Designing an antibody Fv against a DUF3906 family protein

The binder covers a hydrophobic hollow between the helices and strands of a DUF3906 family protein from Bacillaceae, along with neighboring loops that expose backbone and charged side chains. It is an antibody Fv whose CDR-H3 reaches into the hollow while its light chain lines the rim.

Target sequence: MYYVYFETEPRLLHEGTKYNVEVPTRELQDQIANELEKYGEVFNVQKLDAPVDQFPVLTKETYKRNI

Starting design: VH: QVQLVQSGAEVKKPGSSVKVSCKASGGTLGNNPVSWVRQAPGQGLEWMGWIIPKSGTTNYAQKFQGRVIITADESSNTAYMELNSLKSEDTAVYYCAKGEDQEFYGVPIPNYGEFAIWGQGTMVTVSS VL: DIVLTQTPLSLPVSLGDQASISCRSSQSLQRKNSKPRLHWYLQKPGQSPKLLIYKVDFRESGVPDRFSGSGSGTDFTLKISRVEAEDLGVYFCSQLSDDYPVTFGAGTKLELK

A model of the two together, with the target as the first chain:
């Protein structure tokens, strides 16, 4: 599995919340990283081979449930 | 897509106040700030302040501090801007504006300064 | 507050010309591992502003690829490769840095010679 780490900022006065996105291929990893850069308050996008420690891991199933 | 619909034009006397409304339709005000931006005739854009509708947190440009009050009512999907102690130089079109609401994998992503959505504008004329 | 200085204030063109509009900030808009929050709008006569370019160089949906943005630090540029009649109007840059108010440039009027 491949990962994209990113941070958000719910308000300008707060640190962003930190997330990992889990995807099955490097092609999707590249696509997700590029897509995230176009979102408003998104910071520190990184492509990784493992999730960053205790931060939430978002998956396709999480995405479908919350949409 | 969310649309912002503003209240109608107003003619005011110096020293009075005006309250302009900005109603979201086709969706909600959302989680992103609603900004108020004005434009005097033939001039540029001037940001007045914003409100984060859920928390009620406001930020005002220094120029308007003490004269502007920005509020939001989530139940009516409406933001308001009140400008007090009006002067002739306050004659302008007043816009509300906001970023699009965004979600990524179920996570809401804030969008503070990218004004993709604008109201139609409200002309406020201040004359004696 | 961060001051945005646009040049020129008036840009007369012929249709088909290339146009270039500058926006300079009073402070660096560079952010660690993130794009500067520098945006461009077009306001046509009698209309609300419309977002064209966000975060320096991303085109908003529906914006023709003849529009492009570039820049970093304090210096930013909007380019139009071939001006069309529908491109006439006033262009504004804007910014939002940490905890600071949103500010706009004074505008650049793109008009026919």
């Amino acid at each position: 599995m491949y990962y994209v780490y990113f941070e958000t900022e719910p308000r300008l006065l707060h640190e962003g919340t930190k997330y990992n996105v889990e995807v099955p291929t490097r092609e999707l990893q590249d696509q997700i990283a590029n897509e995230l850069e176009k979102y408003g308050e998104v910071f520190n996008v990184q492509k990784l081979d493992a999730p960053v420690d205790q931060f939430p891991v978002l998956t396709k199933e999480t995405y479908k449930r919350n949409i | 897509q969310v649309q912002l619909v503003q209240s109608g034009a107003e003619v005011k006397k110096p020293g009075s106040s005006v309250k302009v409304s900005c109603k979201a339709s086709g969706g909600t005000l959302g989680n992103n700030p609603v900004s108020w931006v004005r434009q005097a005739p033939g001039q540029g854009l001037e940001w007045m302040g914003w409100i984060i509708p859920k928390s009620g947190t406001t930020n005002y440009a220094q120029k308007f501090q003490g004269r502007v009050i920005i509020t939001a009512d989530e139940s009516s999907n409406t933001a308001y801007m009140e400008l007090n102690s009006l002067k002739s130089e306050d004659t302008a079109v007043y816009y509300c504006a906001k970023g699009e609401d965004q979600e990524f994998y179920g996570v809401p992503i804030p969008n503070y300064g990218e004004f993709a959505i604008w109201g139609q504008g409200t002309m406020v004329t201040v004359s004696s | 507050d961060i001051v945005l200085t646009q040049t020129p204030l008036s840009l007369p063109v012929s249709l088909g010309d290339q146009a270039s509009i500058s926006c300079r900030s009073s402070q660096s808009l560079q952010r660690k591992n993130s794009k500067p929050r520098l945006h461009w709008y077009l306001q046509k006569p009698g209309q609300s502003p419309k977002l064209l370019i966000y975060k320096v160089d991303f085109r908003e949906s529906g914006v023709p690829d003849r529009f492009s943005g570039s820049g970093s630090g304090t210096d930013f540029t909007l380019k139009i490769s071939r001006v069309e009649a529908e491109d006439l109007g006033v262009y504004f840059c804007s910014q939002l840095s940490d905890d600071y108010p949103v500010t706009f440039g004074a505008g650049t009027k793109l008009e026919l010679k």

All structures and outcomes here are computed, not measured, so every verdict on binding is a prediction drawn from a modeled interface. H: and L: mark the binder's heavy and light chains, and unprefixed residues belong to the target. Numbering runs sequentially along each chain. Each mutant is built on and compared with the baseline, the best design so far.

What happens when H:Y105G in CDR-H3 is paired with L:D98I in CDR-L3?

The mutant outperforms the starting design in silico. H:Tyr105 lies against Val21, Ile32, Leu58, Thr59 and Tyr63. With glycine there, neighboring H:Phe104 reaches Leu58 and Tyr63, and the backbones of H:Gly105 and H:Glu103 hydrogen-bond to Asn66. L:Ile98 only grazes Arg11 but removes a negative charge near Glu9. Better loop seating and less repulsion may outweigh the loss of L:Arg37's salt bridge to Glu41, though neither mutation can be credited alone. Both enter the baseline.

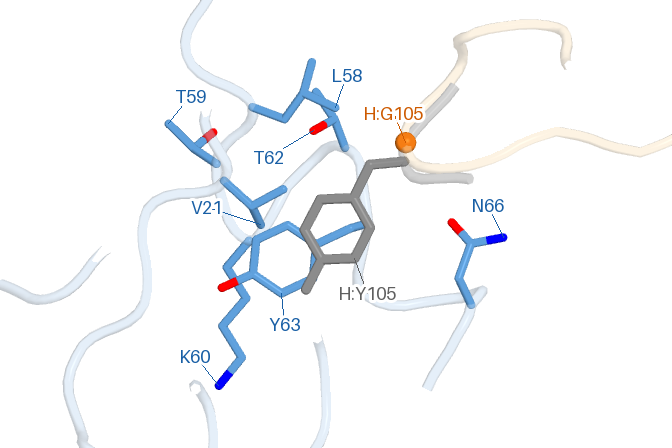
H:Y105G near target Val21, Leu58, Tyr63 and Asn66, with the old side chain gray, the new residue orange and the target blue. Each close-up shows one of several predicted models, with close polar atoms joined by dashes; a bond that most other predictions lack is treated as absent in the text.

How does H:F104Y fare alongside L:R37M in CDR-L1?

The pair is predicted to destabilize the complex greatly and is dropped. H:Phe104 fills the hollow, touching Phe6, Val21, Ile32, Leu36, Tyr39, Leu58, Tyr63 and Asn66. Tyrosine loses Val21, Leu58, Tyr63 and Asn66, and the binder shifts. Methionine cannot make L:Arg37's hydrogen bonds to the Gly40 and Val42 backbone, so either change could be responsible.

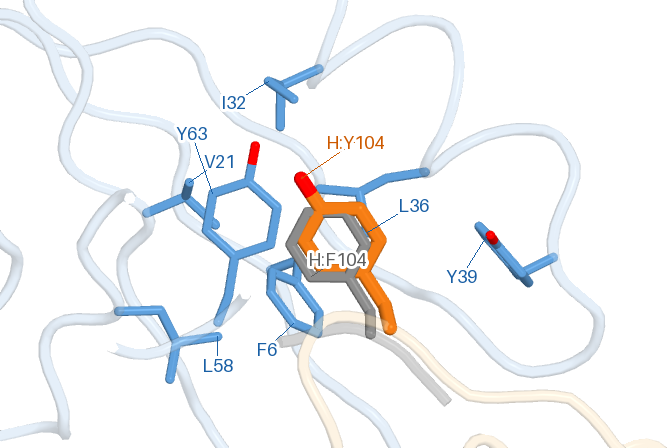
H:F104Y among target Phe6, Ile32, Leu36 and Tyr39.

What about H:F104L with L:Y100R in CDR-L3?

This mutant is a far poorer predicted binder. Leucine is hydrophobic but smaller than phenylalanine, and it reaches only Phe6, Leu36 and Thr62, while the loop's backbone bonds to Asn66 disappear. L:Tyr100 rests on Leu12, whereas arginine finds no lasting partner. New salt bridges from CDR-L1 to Glu41 apparently cannot repay these losses.

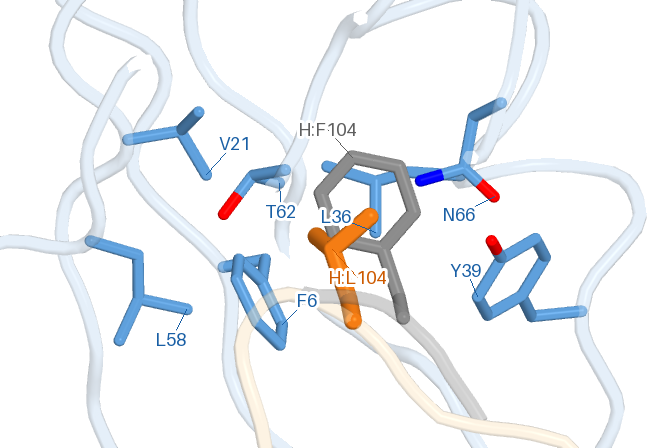
H:F104L with target Phe6, Leu36 and Thr62.

What does H:F104Y do by itself?

It underperforms the baseline by a wide margin in silico. The binder cannot be placed reliably, so there are no new contacts to interpret. Since the only addition is a hydroxyl, the hollow probably lacks either room or a hydrogen-bond partner for it.

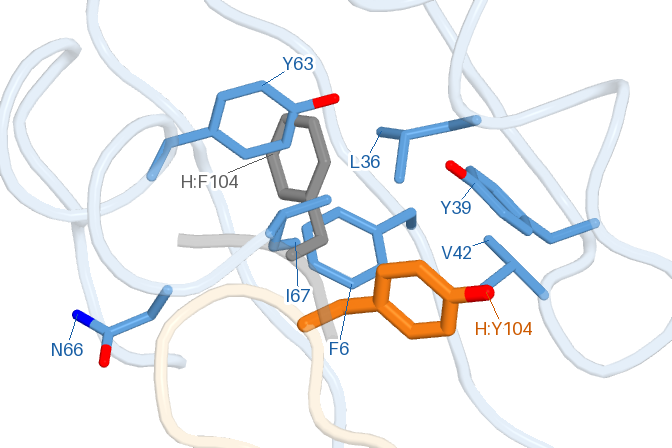
H:F104Y with target Phe6, Leu36, Tyr39 and Tyr63.

What follows from reversing a CDR-H3 charge with H:E103R?

Predicted binding is poorer, and the baseline stands. H:Glu103 forms a salt bridge with Arg65 and uses its backbone to bond to Tyr39 and Asn66. Arginine retains only the Tyr39 bond. Although H:Trp50 gains contact with Leu12, an acid seems better suited to a site beside positive Arg65.

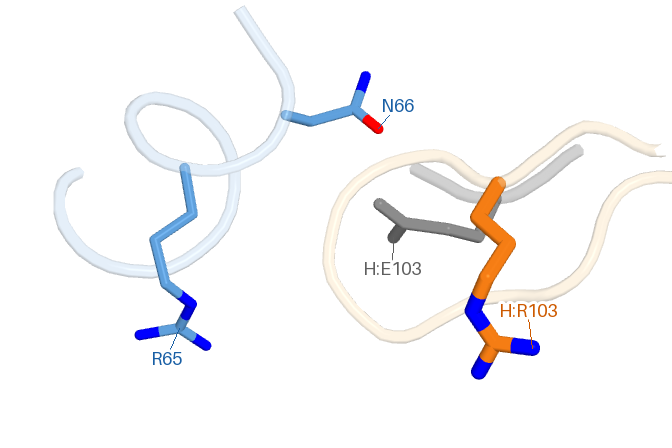
H:E103R beside target Arg65 and Asn66.

How does the complex respond to L:K55L in CDR-L2?

The mutation is predicted to destabilize it severely. L:Lys55 hydrogen-bonds to the backbone of Glu37 and Tyr39, where a helix ends and exposed carbonyls suit a positive donor. Leucine still touches Gly40 but has no donor on its side chain. That likely explains the decline, together with lost CDR-L1 contacts to Gly40, Phe43 and Asn44.

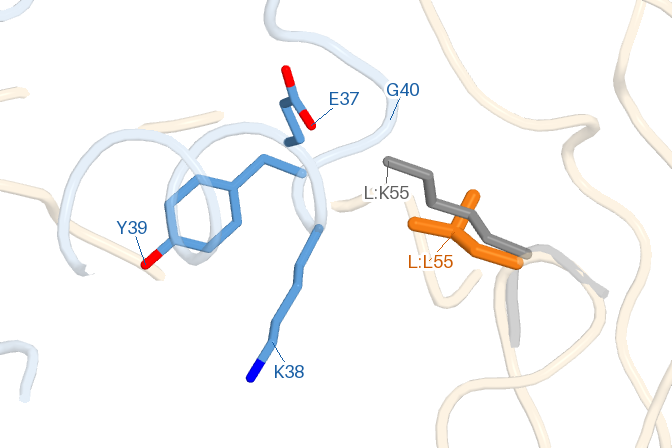
L:K55L near target Glu37, Tyr39 and Gly40, with the old binder overlaid on the new pose.

What comes of L:L96G in CDR-L3?

The mutant is a better predicted binder and becomes the baseline. L:Leu96 leans on Arg11 and bonds to it through its backbone, while glycine makes no consistent target contact. The benefit therefore seems indirect: H:Ile52 and H:Pro110 settle against Leu12, and L:Arg37 escapes the like charge of Arg11 and regains its salt bridge to Glu41. Hydrogen bonds to Tyr39 and Asn44 are given up in exchange.

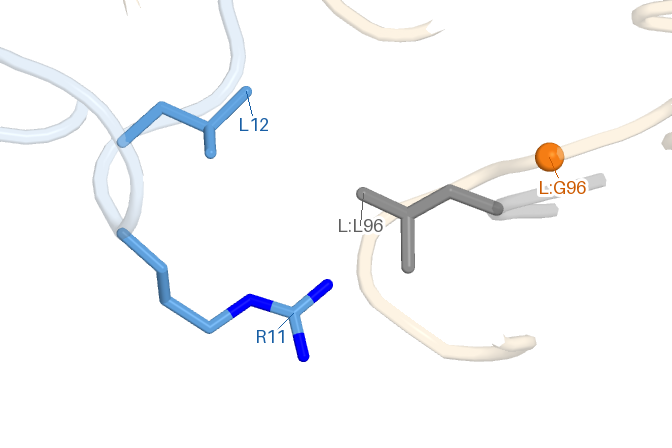
L:L96G beside target Arg11 and Leu12.

What if H:G105I is combined with L:S34Y in CDR-L1?

In silico, the combination falls far below the baseline. Isoleucine touches Leu58, Thr62, Tyr63 and Asn66, and L:Tyr34 lies against Phe43, which serine only brushes. Yet H:Phe104 loses Leu58, and the loop's hydrogen bonds to Asn66 vanish. Bulk in place of H:Gly105 may unseat its neighbors, though the light-chain mutation could also contribute.

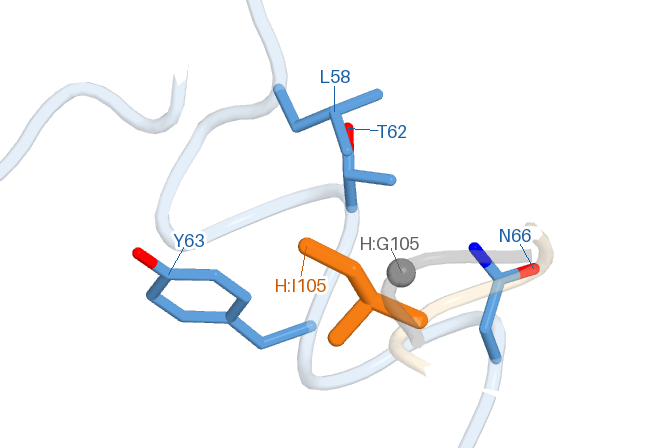
H:G105I among target Leu58, Thr62, Tyr63 and Asn66.

How does H:F104Y behave on the baseline that carries L:L96G?

It again gives a much poorer predicted binder. Tyrosine keeps Val21, Ile32, Leu36 and Tyr39 but loses Phe6, Leu58, Tyr63 and Asn66, and the flanking residues no longer bond to Asn66. The hydroxyl appears to disturb the fit of the whole loop tip.

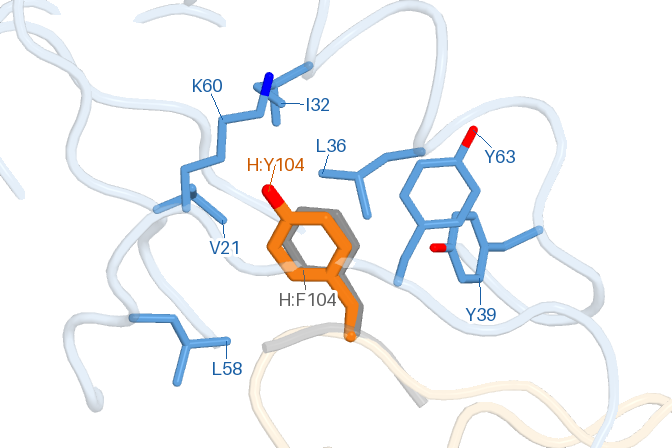
H:F104Y with target Val21, Ile32, Leu36 and Tyr39.

Where do H:P33E in CDR-H1 and H:P110L in CDR-H3 lead?

Predicted binding is essentially unchanged, and the baseline is kept. H:Glu33 trades proline's contact with Leu12 for a salt bridge to Arg11. H:Leu110 meets Glu9 and Arg11 in place of Leu12, Leu13 and His14, preserving the backbone hydrogen bond with Glu41. Gains and losses, here and elsewhere, seem to cancel.

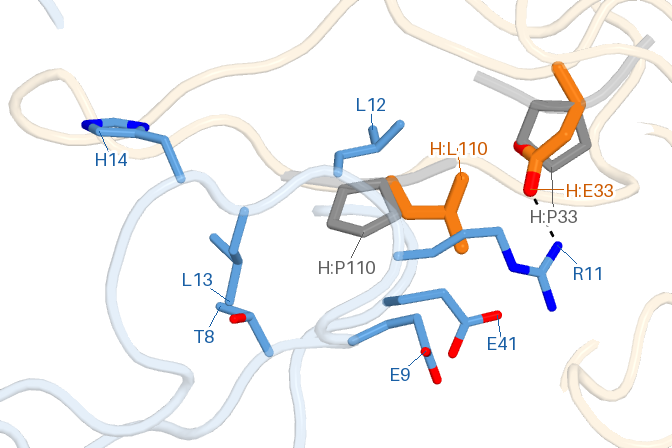
H:P110L and H:P33E near target Glu9, Arg11, Leu12 and Glu41.

What is the effect of H:Y112I in CDR-H3 with the framework mutation L:Y54V?

Together they are predicted to destabilize the complex substantially. H:Tyr112 rests against Glu41, whereas isoleucine contacts Leu12. L:Tyr54 lies along Lys38, which the shorter valine hardly reaches. Aromatic rings can cover the carbon stems of charged side chains, and losing either ring may matter.

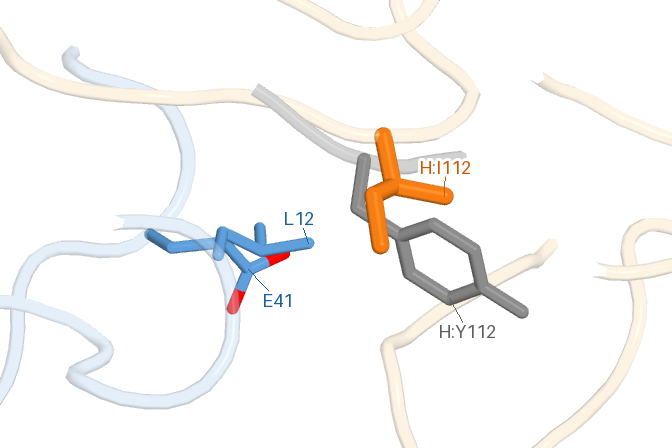
H:Y112I with target Leu12 and Glu41.

And H:Q102S with H:N111K, both in CDR-H3?

This mutant underperforms heavily in silico. In the baseline, H:Gln102 touches Tyr39 and bonds to the Gly40 backbone, while H:Asn111 sits against Gly40. Serine may be too short and lysine too long for this close approach, but the mutant has no dependable modeled arrangement, so contacts cannot settle the cause.

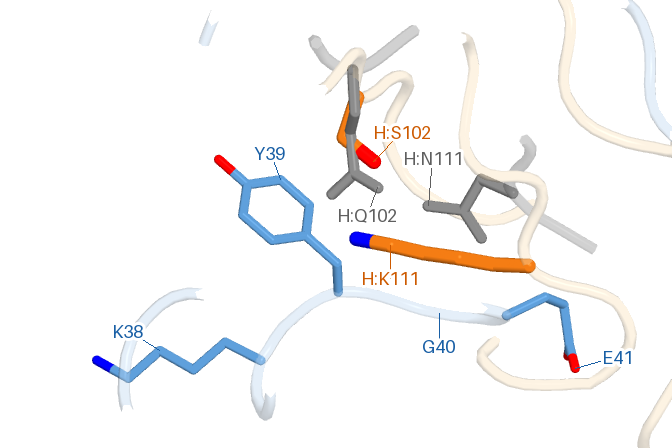
H:Q102S and H:N111K near target Tyr39 and Gly40.

What does L:Y54K do alone?

It yields a far poorer predicted binder. Lysine, like valine, scarcely meets Lys38, and the H:Glu103 side-chain bond to Asn66 and L:Lys55's contact with Gly40 are lost. Charge repulsion may contribute, but the missing ring is the explanation that fits both replacements.

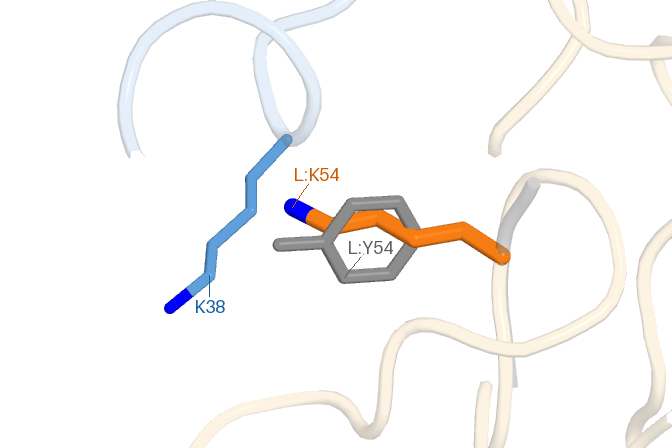
L:Y54K beside target Lys38.

How does H:E103W compare with the baseline?

It underperforms in silico. Tryptophan makes backbone hydrogen bonds to Tyr39 and Asn66 but lacks glutamate's salt bridge to Arg65 and side-chain bond to Asn66. Arginine here also forfeits that bridge, which suggests the negative charge is what counts.

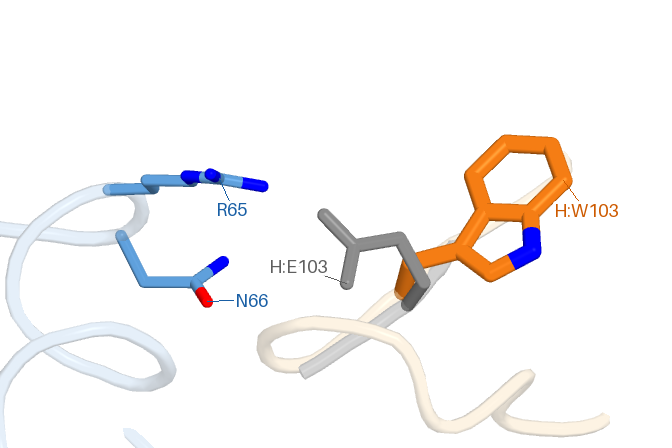
H:E103W beside target Arg65 and Asn66.

What results from H:F104L together with L:R37K?

The complex is predicted to be much less stable, and neither mutation is kept. Leucine again reaches only Phe6, Leu36 and Thr62, and neighboring bonds to Asn66 break. Lysine preserves L:Arg37's salt bridge to Glu41 but not its bond to the Val42 backbone or its contact with Phe43. Both substitutions lose interactions, and their shares cannot be separated.

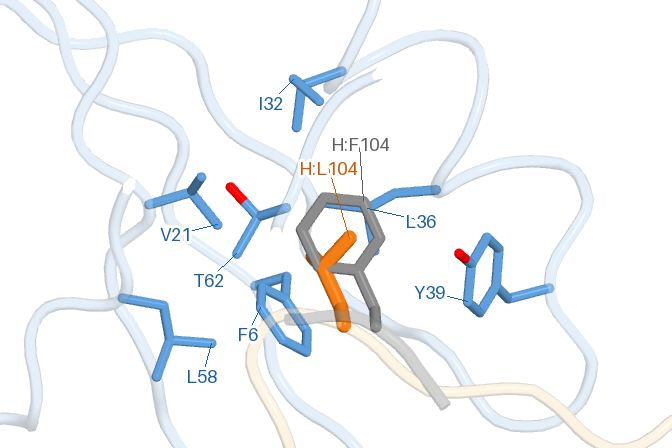
H:F104L among target Phe6, Leu36, Tyr39 and Thr62.

Which design is best overall?

The one carrying H:Y105G, L:L96G and L:D98I far outperforms the starting design in silico, and its interface is modeled with confidence.

Final design: VH: QVQLVQSGAEVKKPGSSVKVSCKASGGTLGNNPVSWVRQAPGQGLEWMGWIIPKSGTTNYAQKFQGRVIITADESSNTAYMELNSLKSEDTAVYYCAKGEDQEFGGVPIPNYGEFAIWGQGTMVTVSS VL: DIVLTQTPLSLPVSLGDQASISCRSSQSLQRKNSKPRLHWYLQKPGQSPKLLIYKVDFRESGVPDRFSGSGSGTDFTLKISRVEAEDLGVYFCSQGSIDYPVTFGAGTKLELK

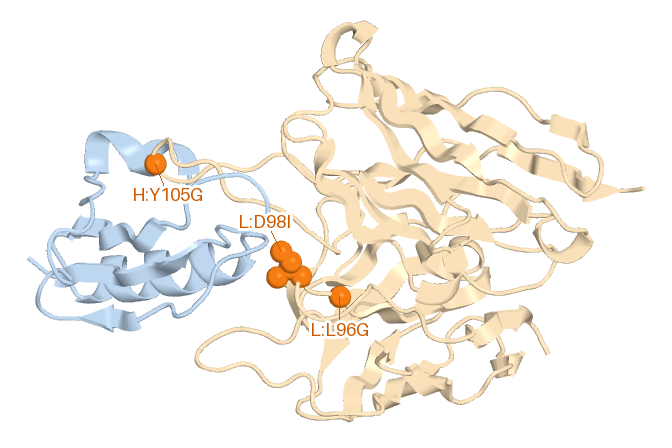
The final complex, with the target pale blue, the binder pale orange and the changes H:Y105G, L:L96G and L:D98I as orange spheres.

What does this target want from a binder?

The predictions favor H:Phe104 in the hydrophobic hollow, flanked by acidic H:Glu103 facing Arg65 and tiny H:Gly105 bonding to Asn66. Along the rim, they favor the long hydrogen-bond donors L:Lys55 and, less certainly, L:Arg37 and H:Gln102 against exposed backbone, with aromatic L:Tyr54 over Lys38. Near Glu9, Arg11 and Leu12, they favor small L:Gly96 and probably uncharged L:Ile98, while H:Pro33 and H:Pro110 appear more open to change.

They argue against tyrosine in the hollow, removing the acid beside Arg65, and stripping the rim of its donors or its ring. Paired mutations also caution against leucine in the hollow and bulk in place of H:Gly105. A residue's extra contacts are not expected to help if they cost its neighbors their fit.